Side-chain replacements in an antibody Fv against 4-oxalocrotonate tautomerase

One lysine stands out on the helical face of 4-oxalocrotonate tautomerase that this antibody Fv was modelled against. It is a positive charge among several glutamates, with small alanines to one side and a methionine to the other.

Target sequence: MPHVIVKMIEGRSEEQKQALTAEVTKAVMTALGSAESSVSVAIQDFPRDAWTDKVYVPDIQGQPELVYKKPGYDPFK

Starting design: VH: EVQLEESGPELVKPGASVKISCKASGYTFTDYQMNWLRQKPGQGLEWIGWVKTDYTKYNEKFKDKATLTADTSSSIVYMHLSSLTSDDNAVYFCTRSDVFIALAYWGEGTLLTVSS VL: DILMTQTPLSLPVSLGDQASISCRSSQSGSSWLWSHFFEWYLQKPGQSPTLLIYKVSSRASGVPDRFSGSGSGTDFTLKISRVEAEDLGVYYCFQSLFNPPTFGAGTKLEVK

A model of the two together, with the target as the first chain:
């Protein structure tokens, strides 16, 4: 049962978040063959100034073995 | 205002190739997918594929017929059609997506005639 | 490929009539998911298609309220409460939920 967590910098509209949720659900169904009912999507907003400490360090830098596509940025450079 | 300007009609011989274009204006070119569709004379619509910068997706039916490219510096998308036969006689449309809408804005269509 | 079956293929009407056009998908989906991947298009004679209805039931900008869309699962309907001359043309349903995206064969709305 795939569960997708999208962490993003705040400021997107509810309409944008609903569209994103639909596209992510569709992508998981296509790639994994999952039934729609088995897919869940959560969206979590962060203030811009919290991004490095709350997301980049713990999730990207701190768990490199889980990262299947790396970001093109580095907030420490 | 969003505008999609397609290249003019094409008359070609069987076995040739053709490259038709769609010039976009009135928006940030790299933010949206550009789709191509086919409509044979007196028939319905078929989705060929889309291009967005270097990314493409094709209908399997057309993957050996059509090649989609984009020139971001000029805001033009191209569709190259190869090994033309009379089966390729059609009007070809470019269309731009929007947030909730797959085919929100449409070009005028490009008529392709492959002489038998 | 997902088949979108439109009925009728030809719909002759008198101006002022109510018209109803059906589109059936060969695969089902939830109403929430379809709301993002189902549209109706109108192609007037000699013109490019234009968006009429998106998200199953939302009218595109400038589309009069005599047009309404509905549906869920495999069955979708477009209704025109009073047909006007500018409504004549071919109506296409379109899905982009399943790959490849596909159109219905079209319903020609014409004066009898």
């Amino acid at each position: 049962m795939p569960h997708v967590i999208v962490k993003m910098i705040e400021g997107r509209s509810e309409e944008q978040k609903q569209a994103l949720t639909a596209e992510v659900t569709k992508a998981v169904m296509t790639a994994l063959g999952s039934a729609e009912s088995s897919v869940s999507v959560a969206i979590q907003d962060f203030p811009r100034d919290a991004w490095t400490d709350k997301v980049y360090v713990p999730d990207i830098q701190g768990q490199p073995e889980l990262v299947y596509k790396k970001p093109g940025y580095d907030p420490f450079k | 205002e969003v505008q999609l300007e397609e290249s003019g009609p094409e008359l070609v011989k069987p076995g040739a190739s053709v490259k038709i274009s769609c010039k976009a204006s009135g928006y940030t070119f790299t933010d949206y997918q550009m789709n191509w569709l086919r409509q044979k004379p007196g028939q319905g619509l078929e989705w060929i594929g889309w291009v967005k910068t270097d990314y493409t997706k094709y209908n399997e039916k057309f993957k050996d017929k059509a090649t989609l490219t984009a020139d971001t510096s000029s805001s033009i998308v191209y569709m190259h059609l190869s090994s033309l036969t009379s089966d390729d006689n059609a009007v070809y449309f470019c269309t731009r997506s929007d947030v909730f809408i797959a085919l929100a804005y449409w070009g005028e269509g490009t008529l392709l005639t492959v002489s038998s | 490929d997902i088949l979108m079956t439109q009925t009728p293929l030809s719909l002759p009407v008198s101006l002022g009539d109510q018209a109803s056009i059906s589109c059936r998908s060969s695969q089902s989906g939830s109403s929430w998911l379809w709301s993002h991947f189902f549209e109706w298009y109108l192609q007037k004679p000699g013109q490019s298609p234009t968006l009429l209805i998106y998200k199953v039931s939302s009218r595109a900008s400038g589309v009069p309220d005599r047009f309404s869309g509905s549906g869920s699962g495999t069955d979708f309907t477009l209704k025109i409460s009073r047909v006007e001359a500018e409504d004549l043309g071919v109506y296409y349903c379109f899905q982009s939920l399943f790959n490849p995206p596909t159109f219905g064969a079209g319903t020609k709305l014409e004066v009898k």

Every structure and binding effect described here came from computation, and none was measured. Numbering runs sequentially along each chain, and binder residues are marked heavy or light.

In the starting model that lysine, target K26, hydrogen-bonded to the backbone of light S96 in CDR-L3. CDR-L1 laid light W32, L33, H36 and F37 along the helix around target A22, while light S30 hydrogen-bonded to target E36. Heavy F100, in CDR-H3, rested against target E15. Each step was made from, and compared with, the best design so far, called the reference.

1. Light W32T in the binder was predicted to weaken binding to the target. The CDR-L1 tryptophan had covered target T21 and A22, and with threonine the complex could not be modelled reliably. A short, branched side chain probably could not replace the broad indole surface over those small residues. The starting design remained the reference.

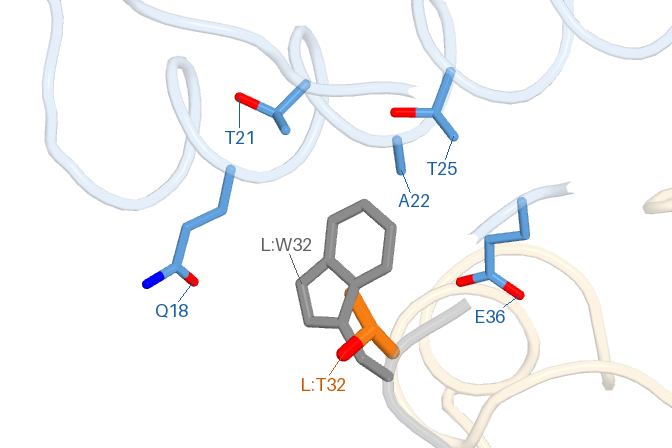
Light W32T near target Q18, T21, A22, T25 and E36, with the old side chain gray, the new one orange and target residues blue. Only one of the repeated predictions is pictured each time, with dashes for its possible hydrogen bonds; a bond that most other predictions lack is treated as absent in the text.

2. Heavy F100E + light L97E was expected to weaken the complex greatly. Heavy F100 had leaned on target E15, and light L97, in CDR-L3, had grazed target K26. No dependable binding mode emerged for the variant. A carboxylate beside E15 plausibly traded packing for repulsion, though either replacement could have caused the loss. Neither was kept.

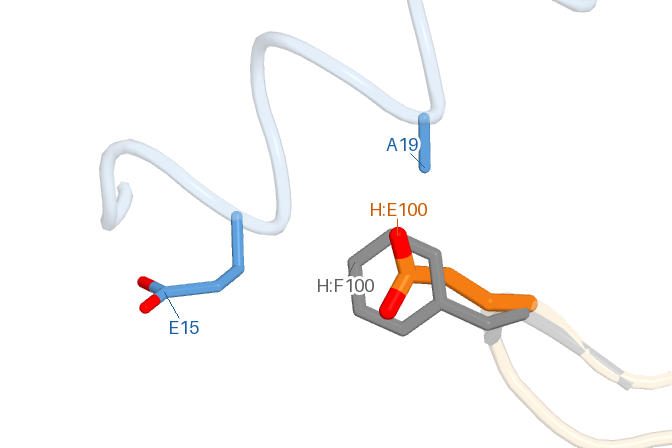
Heavy F100E, overlaid on the earlier design's pose, with target E15 and A19.

3. With light H36V + L97D, the binder was predicted to bind far worse. Light H36 had sat against target A22 and light L97 at the edge of target K26, but the variant's placement was too uncertain to read new contacts. Valine removed a flat ring and aspartate replaced a hydrocarbon with a charge, and this step could not separate the two effects. Both were dropped.

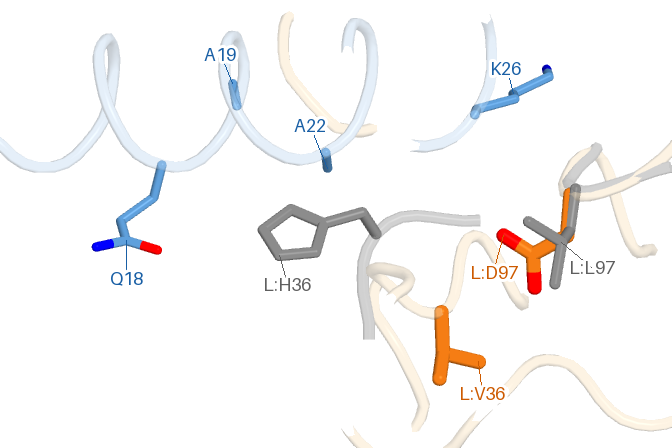
Light H36V + L97D, overlaid on the earlier design's pose, with target Q18, A19, A22 and K26.

4. The binder with light G29A was a stronger predicted hit than the reference. Glycine and alanine alike only brushed target E36, but nearby light W32 gained a hydrogen bond to target Q18. Alanine allows fewer backbone conformations than glycine, so it may have steadied CDR-L1 in a shape that suited the helix. This design became the reference.

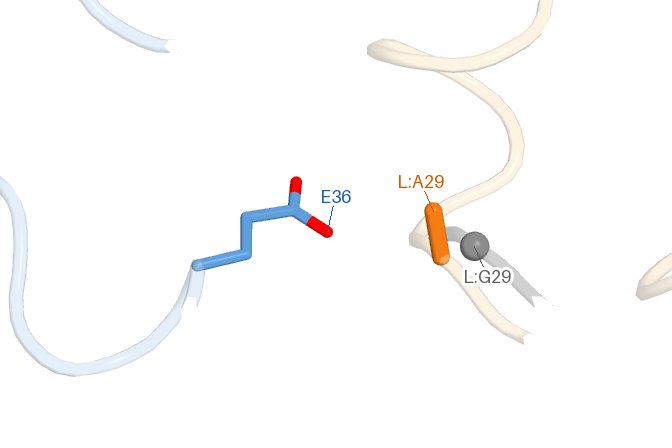
Light G29A beside target E36.

5. Light L33N + F37R was computed to weaken binding sharply. Light L33 had nestled among target A22, T25, M29 and E36, and light F37 had lain across target A22, E23 and K26. The variant found no convincing fit. Both replacements put polar groups into the central packing surface, and arginine may also have been repelled by K26, but their separate costs were unknown. The reference stood.

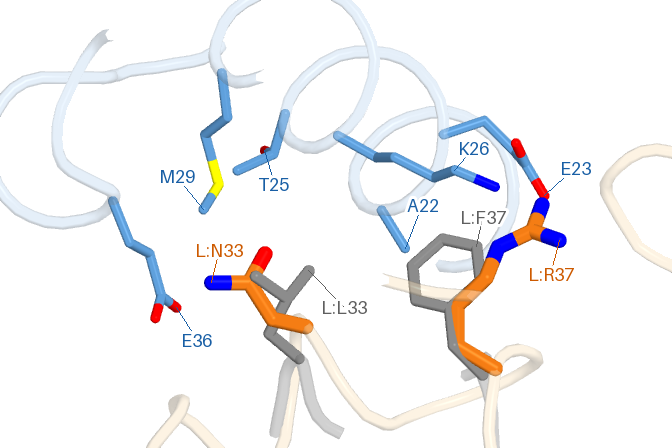
Light L33N + F37R, overlaid on the earlier design's pose, with target A22, E23, T25, K26, M29 and E36.

6. Light F98I was expected to make the complex much weaker. This CDR-L3 phenylalanine had pressed against target M29 in the reference, and the isoleucine version gave no trustworthy arrangement. Hydrophobicity alone was apparently insufficient: methionine pairs well with aromatic rings, and isoleucine has neither that flat face nor the same reach. Phenylalanine stayed.

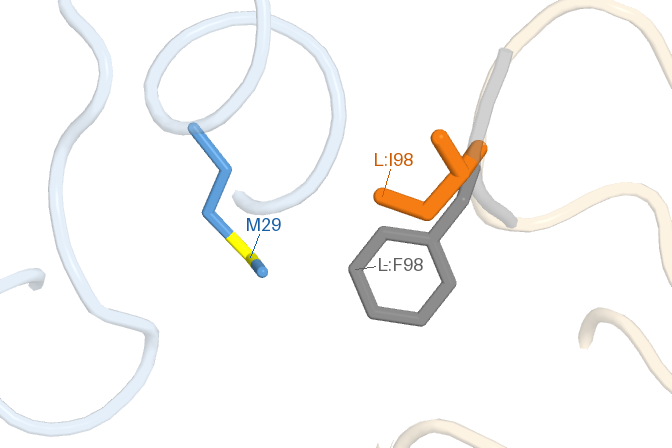
Light F98I beside target M29.

7. When light L97D was made alone, the binder was predicted to bind far worse. In the reference, leucine lay against target K26, whereas the aspartate variant could not be placed with confidence. An acid near a lysine looks attractive, but much of lysine is hydrocarbon, and that was probably what leucine used. The replacement was discarded, and it may have been enough to explain step 3.

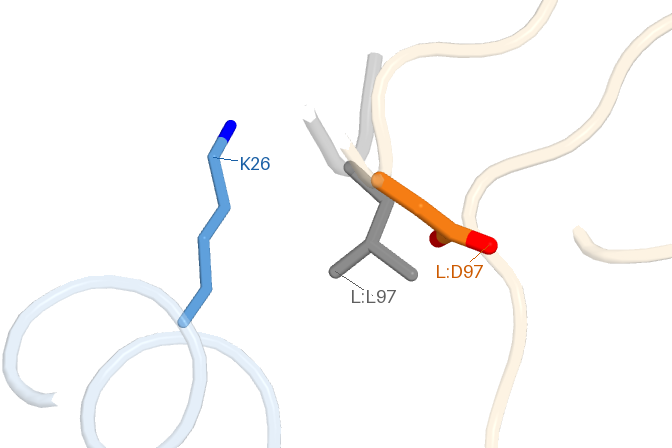
Light L97D, overlaid on the earlier design's pose, with target K26.

8. The binder with light S30R + W32S was a much weaker predicted hit than the reference. Light S30 had hydrogen-bonded to target E36, while light W32 had bonded to target Q18 and covered T21 and A22. No reliable complex resulted. Arginine could in principle pair with E36, but any such benefit seemed outweighed by its bulk, the missing indole, or both. Neither replacement went forward.

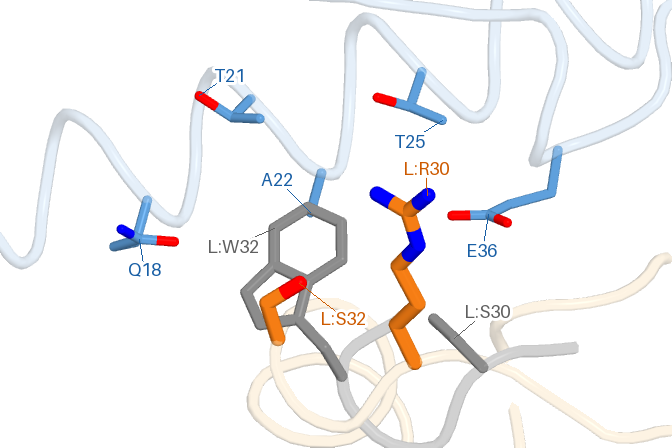
Light S30R + W32S with target Q18, T21, A22, T25 and E36.

9. Heavy F100H + light F37Y was predicted to weaken binding. Light Y37 kept the packing on target A22, E23 and K26 and added hydrogen bonds to the E23 side chain and the backbone of A22 and E23. Heavy V99 also reached E23. However, heavy H100 held only target A19, where phenylalanine had also held E15, and light L33 lost target T25. The new bonds may not have repaid the lost packing, and the pair was set aside.

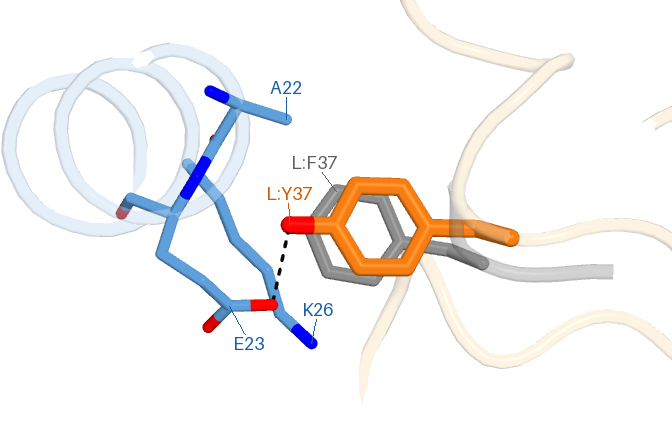
Light F37Y with target A22, E23 and K26.

10. Light F37M was expected to weaken the complex. Methionine touched the same target residues as phenylalanine, A22, E23 and K26, so the contacts did not explain the drop. A rigid ring may simply have covered this patch better than a flexible chain, which pays more to be held still. Light F37 was retained.

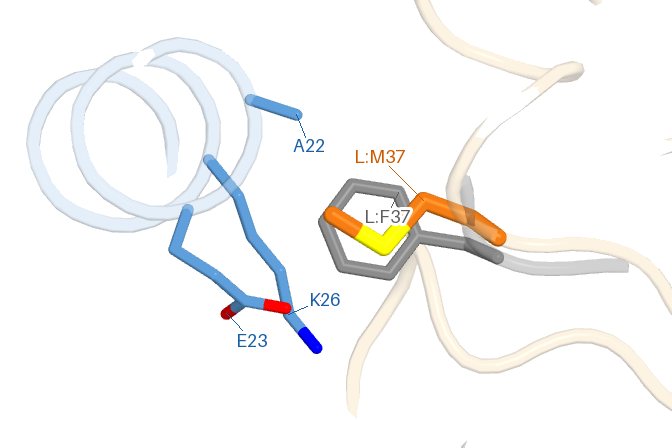
Light F37M with target A22, E23 and K26.

11. With light H36W + N99D, the binder was predicted to bind better. Histidine had reached only target A22, whereas tryptophan spread over Q18, A19 and A22. Light position 99, in CDR-L3, merely skimmed target T30 before and after. Alanines leave room for a large ring to approach a helix, which made the indole an appealing explanation, although it was not tested alone. Both replacements entered the reference.

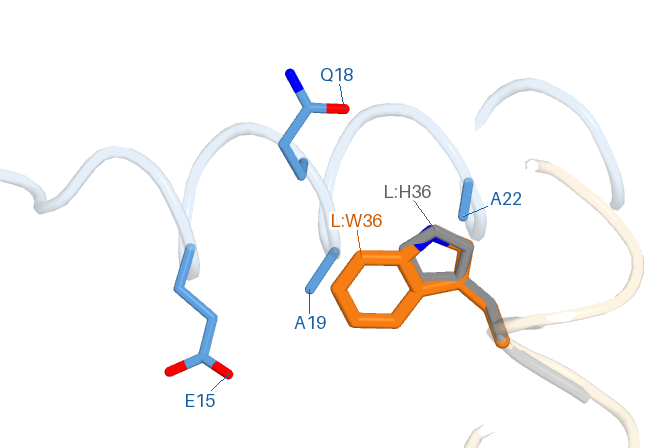
Light H36W with target E15, Q18, A19 and A22.

12. The binder with light K55N was a far weaker predicted hit. In the reference this CDR-L2 lysine formed a salt bridge with target E15, while the shorter, neutral asparagine made no lasting contact. Heavy F100 also left E15, and it and heavy V99 picked up target E23. The salt bridge may therefore have helped position CDR-H3 as well as supplying attraction. Lysine stayed.

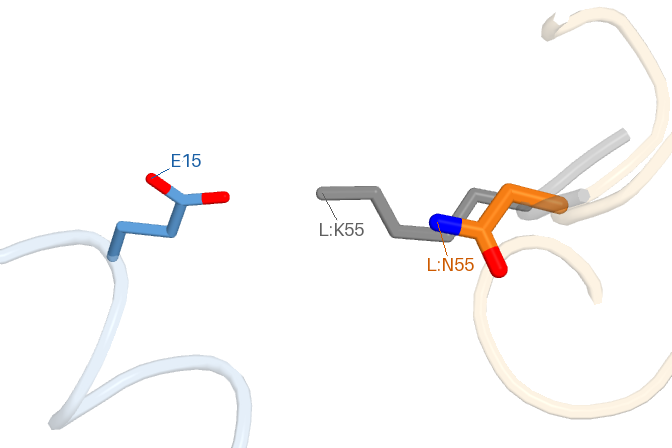
Light K55N beside target E15.

13. Heavy F100Y in the binder was computed to strengthen binding. Tyrosine rested on target E15 and A19 just as phenylalanine had, so the contacts offered no clear cause. Its hydroxyl may have suited this polar end of the site while the ring preserved the packing, but no new hydrogen bond appeared. Heavy Y100 was carried forward.

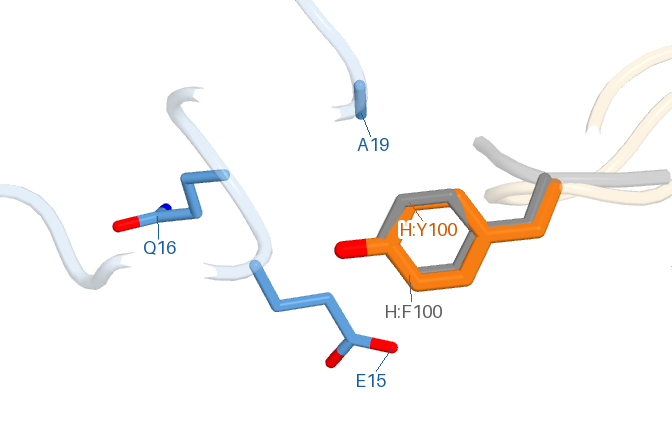
Heavy F100Y with target E15, Q16 and A19.

14. Heavy Y100F + light W36H was expected to weaken the complex. The heavy-chain ring still met target E15 and A19, but light H36 gave up target Q18 and A19, keeping only A22. Light K55 also lost its salt bridge to E15. Both reversions could have contributed, in line with steps 11 and 13, and the reference was unchanged.

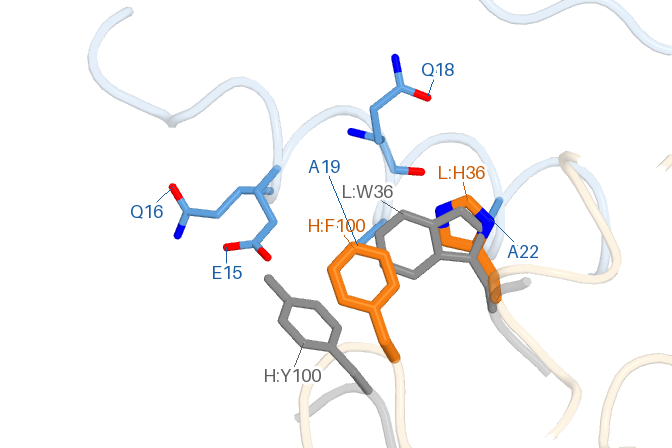
Heavy Y100F + light W36H with target E15, Q16, Q18, A19 and A22.

15. With light W36H + D99N, the binder was predicted to bind far worse. Histidine again reached only target A22, and light N99 made glancing contact with target K26 and T30. The bridge from light K55 to target E15 vanished again, suggesting that light W36 supported it. The larger drop than in step 14 hinted that light D99 mattered too, though its faint contact with T30 did not show why. Light W36 and D99 were kept.

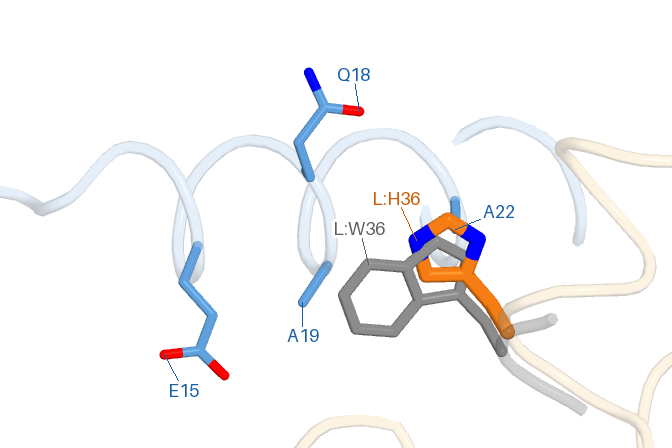
Light W36H with target E15, Q18, A19 and A22.

16. The binder with light S30N was a much weaker predicted hit than the reference. Serine had hydrogen-bonded to target E36 through both backbone and side chain, and asparagine kept only the backbone bond. Added packing of light W32 on target Q18 did not compensate. The short hydroxyl probably met the carboxylate at a distance the longer amide could not match, and serine stayed.

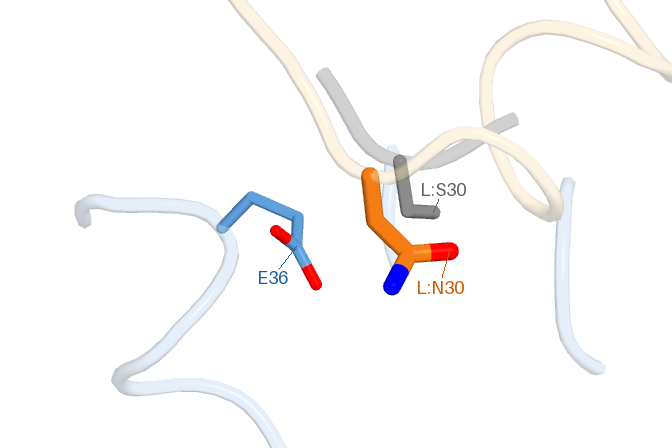
Light S30N beside target E36.

17. Light K55E was predicted to weaken binding severely. It put a negative charge where lysine had paired with target E15, and no credible bound structure remained. Repulsion probably added to the damage, although step 12 suggested that losing the salt bridge was costly by itself. The replacement was rejected.

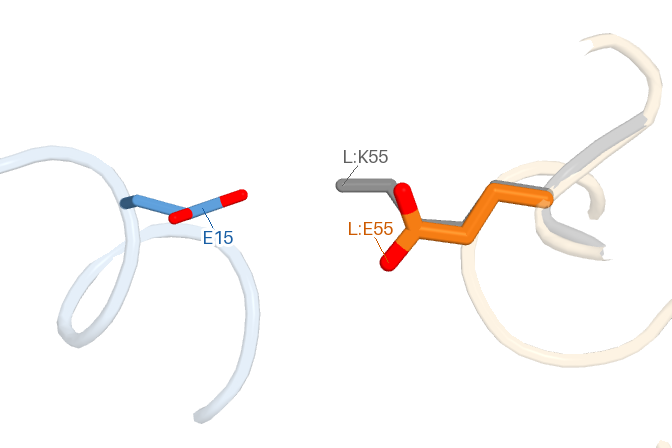
Light K55E, overlaid on the earlier design's pose, with target E15.

18. Light S30D was expected to weaken the complex. Aspartate kept the backbone bond to target E36 and packed against it, but exchanged serine's side-chain bond for a close approach of like charges. Light L33 also lost target M29. The contacts did not explain why this cost less than neutral asparagine, but both results pointed to the serine hydroxyl. The reference was retained.

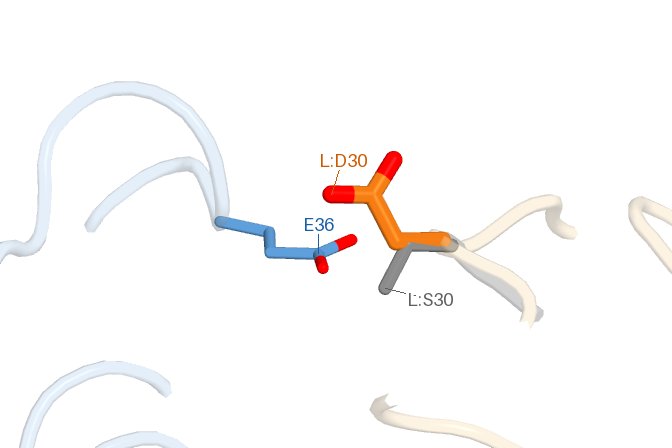
Light S30D beside target E36.

The best design was the one from step 13, carrying heavy F100Y and light G29A + H36W + N99D. It was predicted to bind far better than the start, with moderate confidence in the modelled interface.

Final design: VH: EVQLEESGPELVKPGASVKISCKASGYTFTDYQMNWLRQKPGQGLEWIGWVKTDYTKYNEKFKDKATLTADTSSSIVYMHLSSLTSDDNAVYFCTRSDVYIALAYWGEGTLLTVSS VL: DILMTQTPLSLPVSLGDQASISCRSSQSASSWLWSWFFEWYLQKPGQSPTLLIYKVSSRASGVPDRFSGSGSGTDFTLKISRVEAEDLGVYYCFQSLFDPPTFGAGTKLEVK

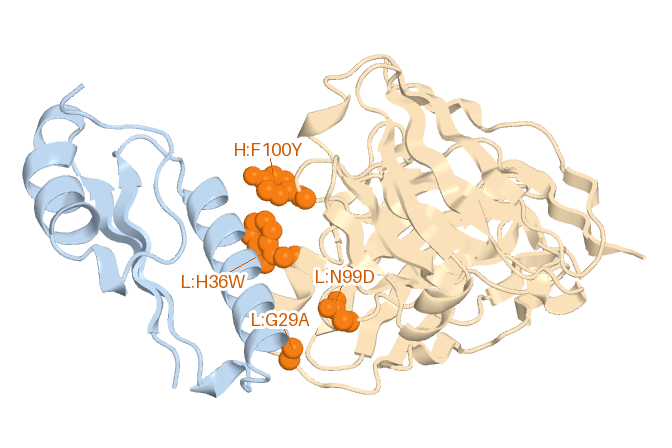
The whole final complex, with the target pale blue, the binder pale orange and the side chains that differ from the start as orange spheres.

The predictions favored broad aromatic cover over the small residues of the target helix: light W32 on T21 and A22 with a hydrogen bond to Q18, light W36 across Q18, A19 and A22, light F37 over A22, E23 and K26, and heavy Y100 on E15 and A19. Further along, they favored nonpolar partners, with light L33 and an aromatic light F98 against target M29, and light L97 against target K26 beside the backbone bond from light S96.

At the ends of the site, the models preferred specific polar pairings: lysine at light 55 for target E15, and serine at light 30 for target E36, with alanine at light 29 possibly steadying the loop. Light D99 belonged to the best design, but its own role remained unresolved. The predictions argued against shrinking the aromatic side chains, placing acids beside target E15 or E36, and trading the leucine on target K26 for an acid, however complementary the charges looked.